The target is ribosome-binding factor A from Aquificota, a bacterial protein that helps the small ribosomal subunit mature. The site in question combines exposed loops, the edge of a beta sheet and flanking helices, and the binder is a helical miniprotein of 70 residues.

Target sequence: MKGGHRIERLQELFKEEISRMLVEGRIKDPGVGFVTITKVEVTRDLSFATVYFSVMGSEEEKEETLHALERAAGYIQGQMGRSIRVRKIPRLRFKVDKNLEHSLRIGELLQKIREKK

Starting binder: MSEREEVAELVEEMKRARERIRRDESRSREERVRKLAALYALLLAFQEELARNGSADLERYRRRLREVLQ

Modelled complex:
């Protein structure tokens, strides 16, 4: 069906556009560090988009980036509306991509076990 | 050096590269944006490989980083 296909494409378009804004330096908040957008999930009614991001760094860097993206959420939403034709531009919510973070922590634990020998 | 330490060091190298590109007044804004796009694409590919495989070919990414900076 066209709707399911459309949602997946829209998620990809949102991810690409937000990533482009970051590369081009269009999000001026100094708290936005060296961040990548890993995934965008959009509700079926287009009310919300959850934007997952990764900062490979300290917890302080992750928190600072989260707050900066949240401060910029309205600006980012507005820019998406200029670039992407949809019925409704979703409200943005930002979350750290915990799946990548979990994998790295497992590697750290395995390294500690190997060093114990 | 552990694999996690090598991953962290490569990420720090990419952060330094980002700042170097942003500050390089010898290049036009268009050139700086093209290099930044290449750098962000490289970081994303690196993160995706780590997520998929639990590891990455660090030498390949170091080589590609050097190419971005040229």
């Amino acid at each position: 069906m066209k709707g399911g296909h459309r949602i997946e494409r829209l998620q990809e378009l949102f991810k690409e556009e937000i990533s482009r804004m970051l590369v081009e330096g269009r999000i001026k908040d100094p708290g936005v560090g060296f961040v990548t957008i890993t995934k965008v999930e959009v509700t079926r009614d287009l009310s919300f988009a959850t934007v997952y991001f990764s900062v490979m760094g300290s917890e302080e860097e992750k928190e600072e980036t989260l707050h900066a993206l949240e401060r910029a959420a309205g600006y980012i939403q507005g820019q998406m509306g200029r670039s992407i034709r949809v019925r409704k531009i979703p409200r943005l919510r930002f979350k750290v991509d915990k799946n990548l973070e979990h994998s790295l922590r497992i590697g750290e634990l395995l390294q500690k076990i190997r060093e114990k020998k | 050096m552990s694999e996690r330490e090598e991953v962290a060091e490569l990420v720090e190298e990419m952060k330094r590269a980002r700042e170097r590109i942003r500050r390089d007044e010898s290049r036009s804004r268009e050139e700086r944006v093209r290099k930044l796009a290449a750098l962000y694409a490289l970081l994303l590919a690196f993160q995706e490989e780590l997520a998929r495989n639990g590891s990455a070919d660090l030498e390949r990414y170091r080589r590609r980083l050097r190419e971005v900076l040229q």

At the outset, the binder's Met14, Lys15, Arg18, Leu39, Tyr40 and Leu43 gather around Phe34 in a target loop. The binder's Val11 meets the target's Met56, Lys15 forms a salt bridge with the target's Glu61, and Gln47 hydrogen bonds to the target's Thr36 and Ser54.

Every structure and outcome here is a computer prediction, with nothing measured in a laboratory. Each design is built from the best one so far, the incumbent, and compared with it.

## Design 1: position 47

Histidine in place of Gln47 seems to hurt predicted binding. In the binder's second helix, glutamine hydrogen bonds to the target's Thr36 and Ser54 while lying against Met56 and Leu100. Histidine keeps only Met56, and the binder's Leu44 also loses touch with Thr36. The rigid ring probably cannot place its polar atoms where the flexible amide does.

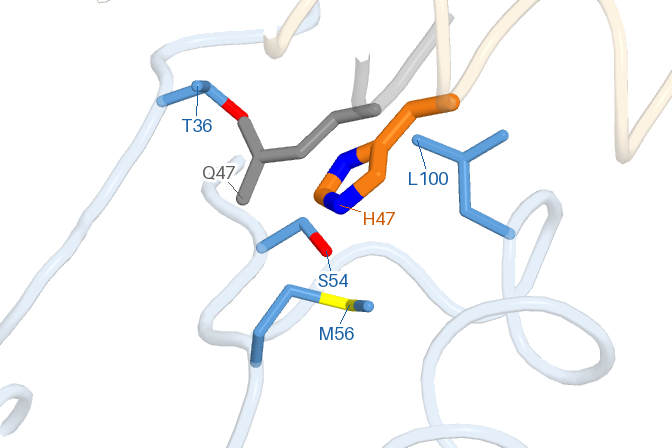
Histidine in place of Gln47 near the target's Thr36, Ser54, Met56 and Leu100, with the old side chain gray, the new one orange and target residues blue. Each close-up shows one of several predicted models, with close polar atoms joined by dashes; some don't hold up in repeat predictions, and the text doesn't count them.

## Design 2: position 51

Were the binder to take on tyrosine in place of Ala51, the predicted result would be little change in binding. Alanine only grazes the target's Leu100, whereas tyrosine rests against Asn99, Leu100 and Ser103. There is room for a ring here, but added contact need not bring added affinity, and the incumbent keeps its alanine.

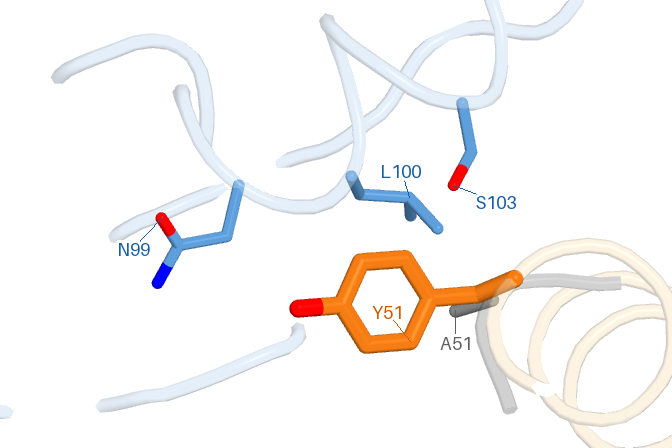
Tyrosine in place of Ala51, with the target's Asn99, Leu100 and Ser103.

## Design 3: position 47

There is reason to expect that alanine in place of Gln47 makes binding weaker. The methyl group still meets the target's Met56 and Leu100, but cannot hydrogen bond to Thr36 or Ser54. The binder's Arg18 gains a bond to the backbone of the target's Gly33, apparently too little to make up for the missing amide.

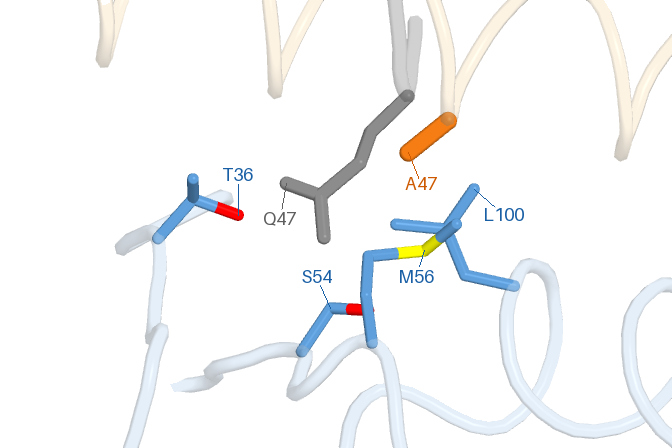
Alanine in place of Gln47, with the target's Thr36, Ser54, Met56 and Leu100.

## Design 4: positions 14, 15 and 47

If we introduce leucine in place of Met14, glutamate in place of Lys15 and asparagine in place of Gln47, we see much looser predicted binding, with no reliable placement of the binder. Met14 and Lys15 normally flank the target's Phe34. Glutamate would turn the salt bridge with the target's Glu61 into a repulsion, and asparagine shortens the amide's reach, but the blame cannot be divided.

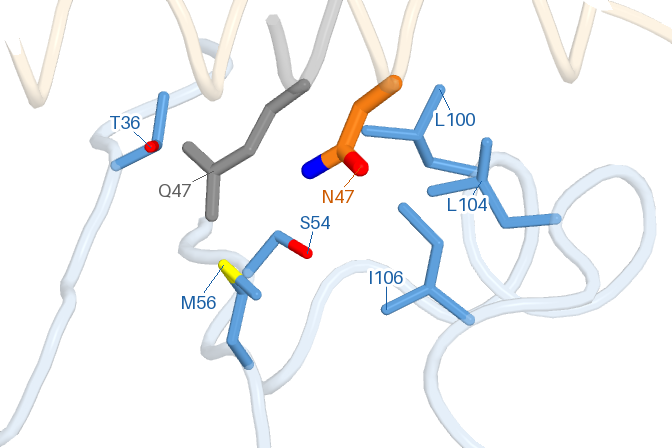
Asparagine in place of Gln47, with target residues including Thr36, Ser54, Met56 and Leu100.

## Design 5: positions 33, 43 and 47

Versus the incumbent, the variant with lysine in place of Val33, isoleucine in place of Leu43 and tyrosine in place of Gln47 is predicted to be a far weaker binder. Its position on the target becomes uncertain. Val33 lies at the rim, while Leu43 covers the target's Phe34 and Thr36 beside the Gln47 hydrogen bonds. Reshaping both central side chains may be too much, though no mutation is isolated.

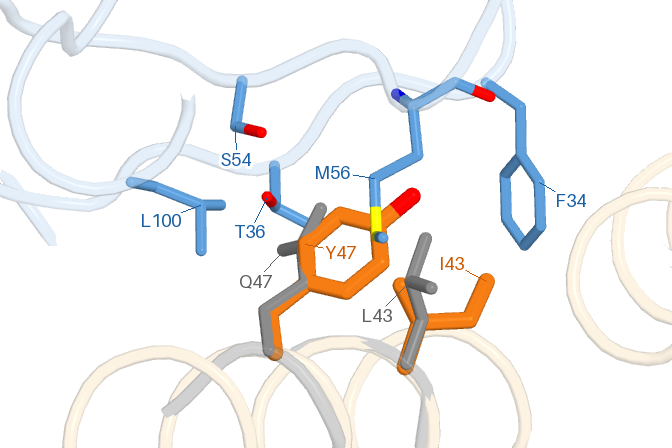
Tyrosine in place of Gln47 and isoleucine in place of Leu43, overlaid on the incumbent's pose near the target's Phe34, Thr36, Ser54 and Met56.

## Design 6: position 36

With tyrosine in place of Leu36, the modelled binder engages the target much less strongly than the incumbent does, and finds no convincing fit. Leucine only brushes the target's Val23, so lost contact hardly explains the drop. The larger ring may crowd the interface or disturb the binder's own helices.

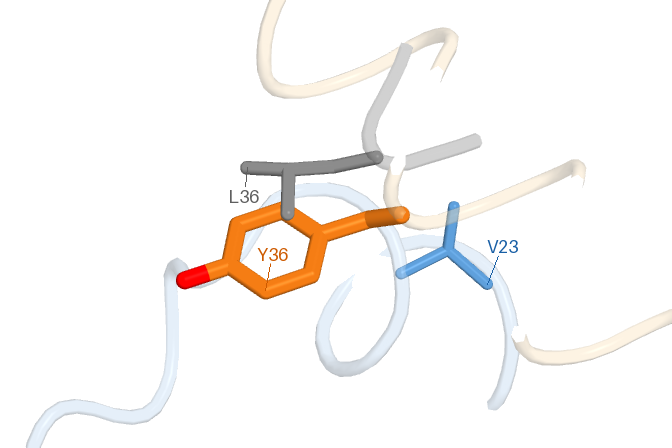
Tyrosine in place of Leu36, with the target's Val23.

## Design 7: position 50

Tyrosine in place of Leu50 seems to hurt predicted binding badly, leaving no dependable arrangement of the complex. Leucine makes only glancing contact with the target's Met56, so the contacts say little about why. A lightly touching residue does not necessarily have free space beside it.

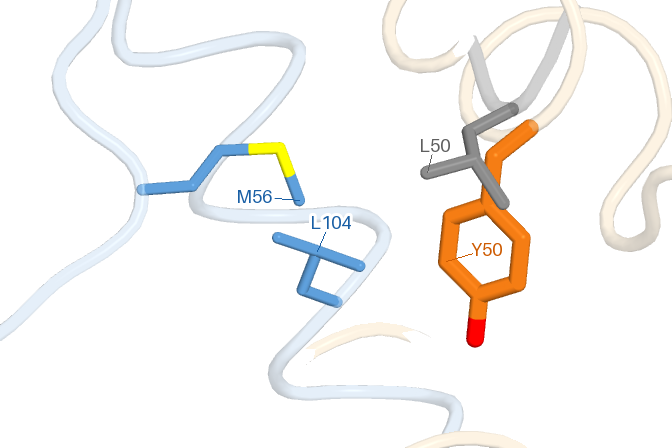
Tyrosine in place of Leu50, overlaid on the incumbent's pose near the target's Met56 and Leu104.

## Design 8: position 47

Were the binder to take on glutamate in place of Gln47, the predicted result would be a large loss of binding, with no settled position on the target. Glutamate has nearly the same shape, but is charged and cannot donate a hydrogen bond. Burying that charge beside the target's Met56 and Leu100 is probably costly, even with Thr36 and Ser54 nearby.

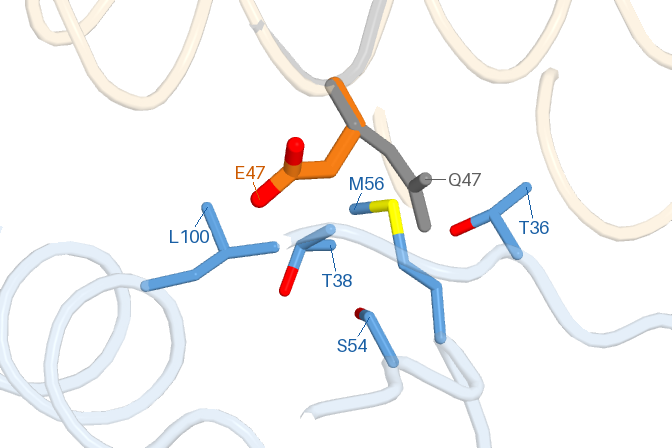
Glutamate in place of Gln47, overlaid on the incumbent's pose near the target's Thr36, Ser54, Met56 and Leu100.

## Design 9: positions 30, 43 and 47

There is reason to expect that arginine in place of Glu30, histidine in place of Leu43 and asparagine in place of Gln47 together make binding far weaker. No trustworthy complex emerges. Glu30 has no regular target partner, so suspicion falls on a polar ring against the target's Phe34 and a shorter amide facing Thr36 and Ser54, though neither is tested alone.

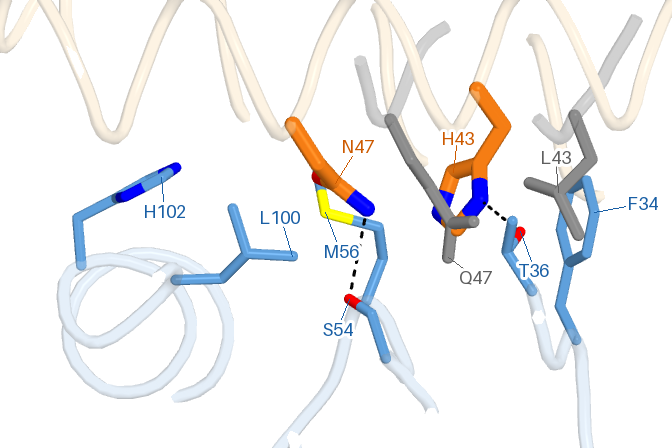
Asparagine in place of Gln47 and histidine in place of Leu43, with target residues including Phe34, Thr36, Ser54 and Met56.

## Design 10: position 47

If we introduce phenylalanine in place of Gln47, we see looser predicted binding. The ring touches the same target residues, Thr36, Ser54, Met56 and Leu100, but without hydrogen bonds. The binder's Lys15 gains contact with Met56, while its Met14 leaves the target's Phe34 and its Leu44 leaves Thr36. The bulk appears to unsettle the surrounding fit.

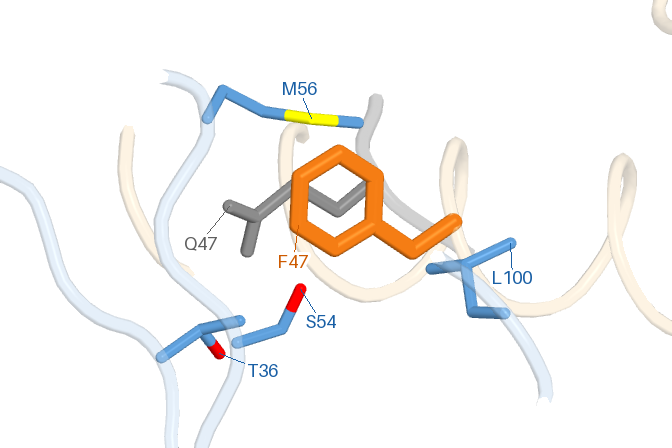
Phenylalanine in place of Gln47, with the target's Thr36, Ser54, Met56 and Leu100.

## Design 11: position 37

Versus the incumbent, the variant with isoleucine in place of Ala37 is predicted to be the weaker binder. Both side chains merely skim the target's Val23, so the contacts leave this unexplained. Isoleucine branches close to the backbone and favors helices less than alanine, which may be a cost here.

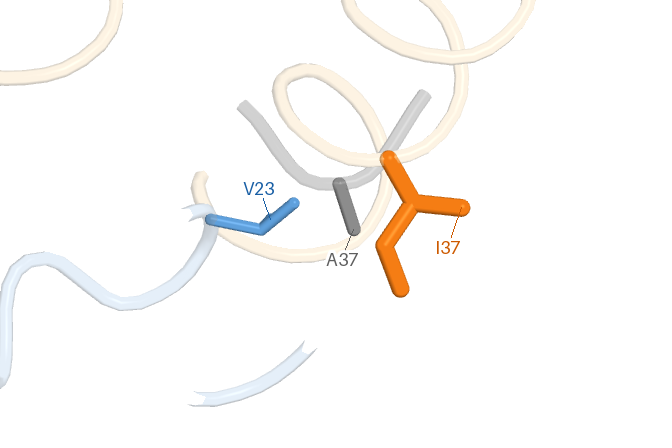
Isoleucine in place of Ala37, with the target's Val23.

## Design 12: position 18

With leucine in place of Arg18, the modelled binder engages the target less strongly than the incumbent does. Either residue reaches from the first helix to the target's Phe34, and the binder's Ala8 even gains contact with the target's Leu109. The contacts offer no clear cause, though arginine's length and polar tip may better suit the loop's exposed backbone.

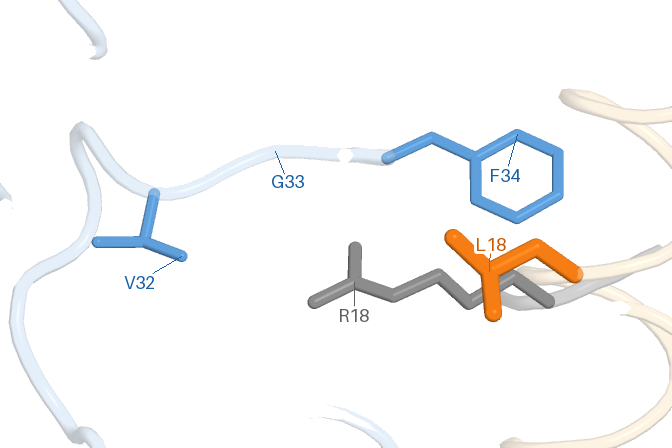
Leucine in place of Arg18, with the target's Val32, Gly33 and Phe34.

## Design 13: position 40

Isoleucine in place of Tyr40 seems to hurt predicted binding severely, and the binder can no longer be placed with confidence. Tyrosine spans the target's Val23 and Phe34, linking a helix and a loop. Isoleucine is hydrophobic too, but probably lacks the reach and flat face needed to cover both.

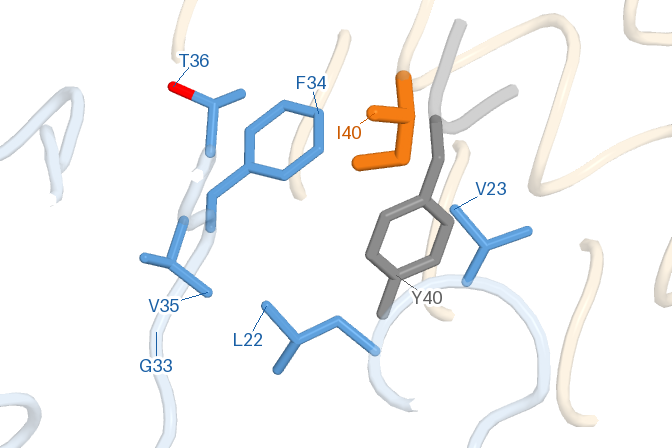
Isoleucine in place of Tyr40, with target residues including Val23, Phe34, Val35 and Thr36.

## Design 14: positions 18, 36 and 47

Were the binder to take on methionine in place of Arg18, tyrosine in place of Leu36 and isoleucine in place of Gln47, the predicted result would be a steep loss of binding, with no well-defined complex. Tyr36 does comparable damage alone and could suffice. The effects of changing a neighbor of the target's Phe34 and removing the bonds to Thr36 and Ser54 remain hidden.

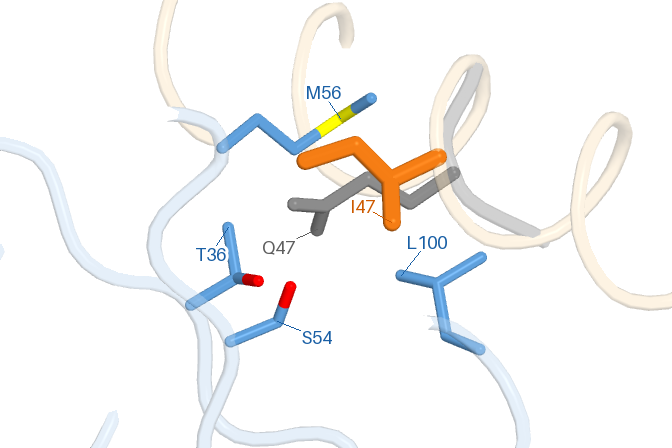
Isoleucine in place of Gln47, overlaid on the incumbent's pose near the target's Thr36, Ser54, Met56 and Leu100.

## Design 15: position 33

There is reason to expect that isoleucine in place of Val33 makes binding stronger. Valine, early in the second helix, only just reaches the target's Val23 and Glu24. Isoleucine settles against Glu24, its extra carbon probably closing a small gap at the rim while keeping the branched shape. This design becomes the incumbent, and Ile33 is carried forward.

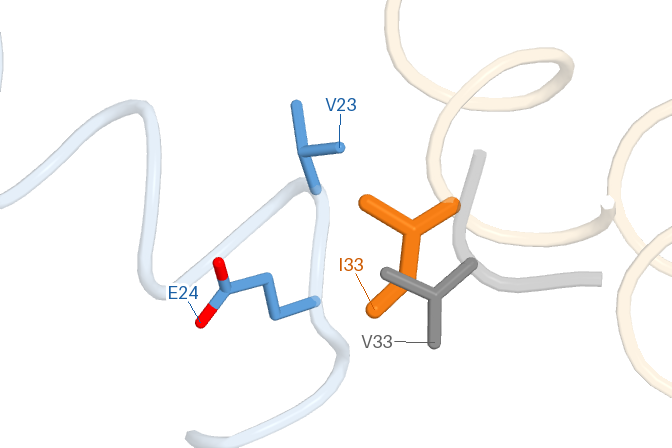
Isoleucine in place of Val33, with the target's Val23 and Glu24.

## Design 16: position 47

If we introduce leucine in place of Gln47, we see much looser predicted binding. In the new incumbent, glutamine still bonds to the target's Thr36 and Ser54 and touches Met56. Leucine meets Met56 and Leu100 but forfeits those bonds, and the binder's Phe46 loses its contact with Met56. With these neighbors, hydrophobic contact seems a poor substitute for the amide.

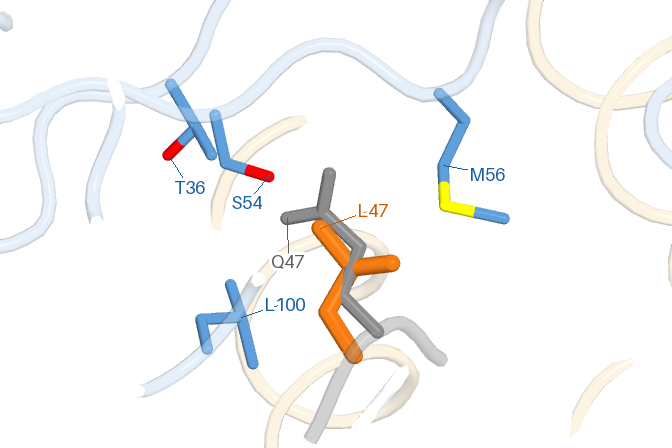
Leucine in place of Gln47, with the target's Thr36, Ser54, Met56 and Leu100.

## Design 17: position 43

Versus the incumbent, the variant with glutamate in place of Leu43 is predicted to be by far the weaker binder, and its docking is unresolved. Leucine sits centrally against the target's Phe34 and Thr36. A carboxylate there would probably have to shed its water with no positive partner in return.

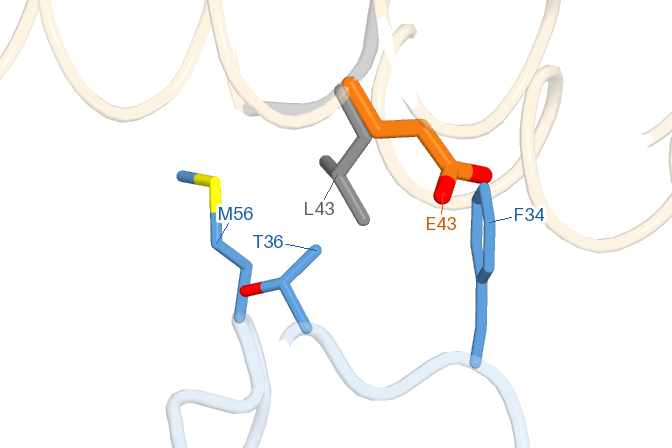
Glutamate in place of Leu43, overlaid on the incumbent's pose near the target's Phe34, Thr36 and Met56.

## Design 18: positions 4, 43 and 47

With glutamate in place of Arg4, alanine in place of Leu43 and leucine in place of Gln47, the modelled binder engages the target more strongly than the incumbent does. Glu4 grazes the target's Leu109, where arginine has no steady contact. Position 43 keeps the target's Phe34 and trades Thr36 for Met56, while Leu47 keeps Met56 without the hydrogen bonds. In the first helix, Met14 shifts from Phe34 to Met56, Lys15 also reaches Met56, and Val11 gains the target's Ile106.

Leu47 alone is strongly unfavorable, so context matters. Perhaps the smaller Ala43 lets the binder close around Met56, but its part cannot be separated from that of Glu4. All three mutations pass into the new incumbent.

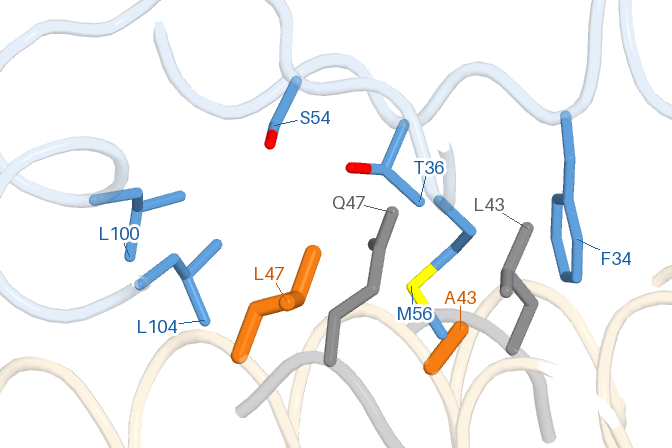
Leucine in place of Gln47 and alanine in place of Leu43, with target residues including Phe34, Thr36, Ser54 and Met56.

## Design 19: positions 7, 18 and 47

The combination of isoleucine in place of Val7, tyrosine in place of Arg18 and histidine in place of Leu47 seems to hurt predicted binding greatly. Position 7 still meets the target's Ile106. Tyr18 keeps arginine's contact with the target's Phe34 and its bond to the Gly33 backbone, and also leans on Gly33. His47 keeps the target's Met56 and adds a hydrogen bond to Ser54. These contacts do not explain the loss, and no single mutation can be blamed.

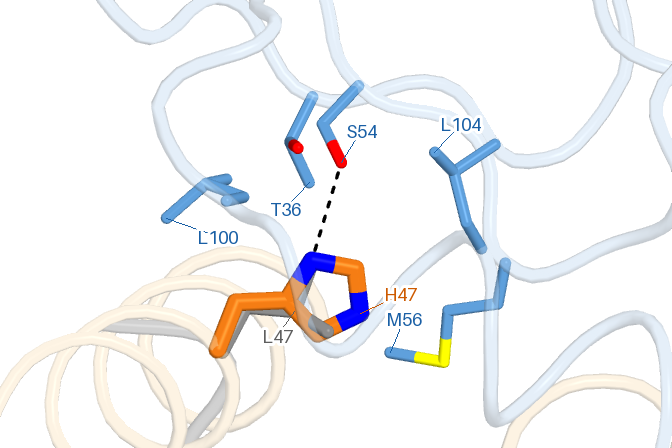
Histidine in place of Leu47, with target residues including Thr36, Ser54, Met56 and Leu100.

## What the target wants

The best design overall is design 18, which carries Glu4, Ile33, Ala43 and Leu47. It has a confidently modelled interface and is predicted to bind far better than the starting binder.

Final sequence: MSEEEEVAELVEEMKRARERIRRDESRSREERIRKLAALYALALAFLEELARNGSADLERYRRRLREVLQ

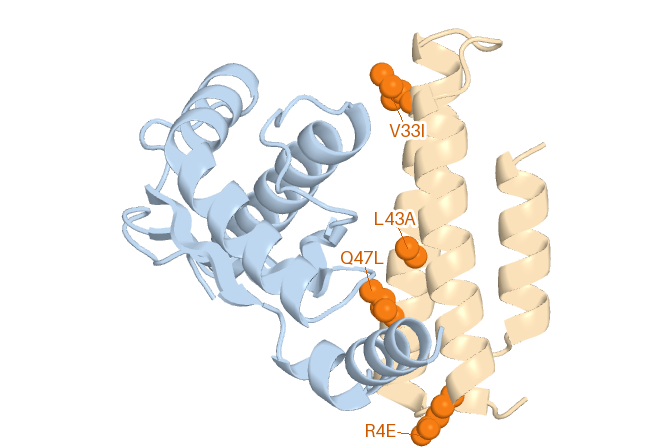
The final complex, with the target pale blue, the binder pale orange and side chains that differ from the start as orange spheres.

The predictions favor a binder that encloses the target's Phe34 and Met56 with mostly nonpolar surface. The binder's Arg18, Leu39, Tyr40 and Ala43 surround Phe34, while Val11, Met14, Lys15, Ala43, Phe46 and Leu47 surround Met56. They favor a broad ring at position 40 and arginine over leucine at 18, and the best model retains the salt bridge from Lys15 to the target's Glu61. At the edges, isoleucine suits position 33, and Val7, Ala8, Val11 and Glu12 line the target helix bearing Ile106, Leu109 and Leu110.

Positions 43 and 47 are best considered together. With leucine at 43, the predictions favor glutamine at 47 for its bonds to the target's Thr36 and Ser54. With alanine at 43 and glutamate at 4, leucine at 47 gives a better predicted fit without those bonds. The predictions disfavor a negative charge at 43 or 47, tyrosine at 36 or 50, and isoleucine at 37 or 40, and they give no reward for a larger ring-bearing side chain at 51.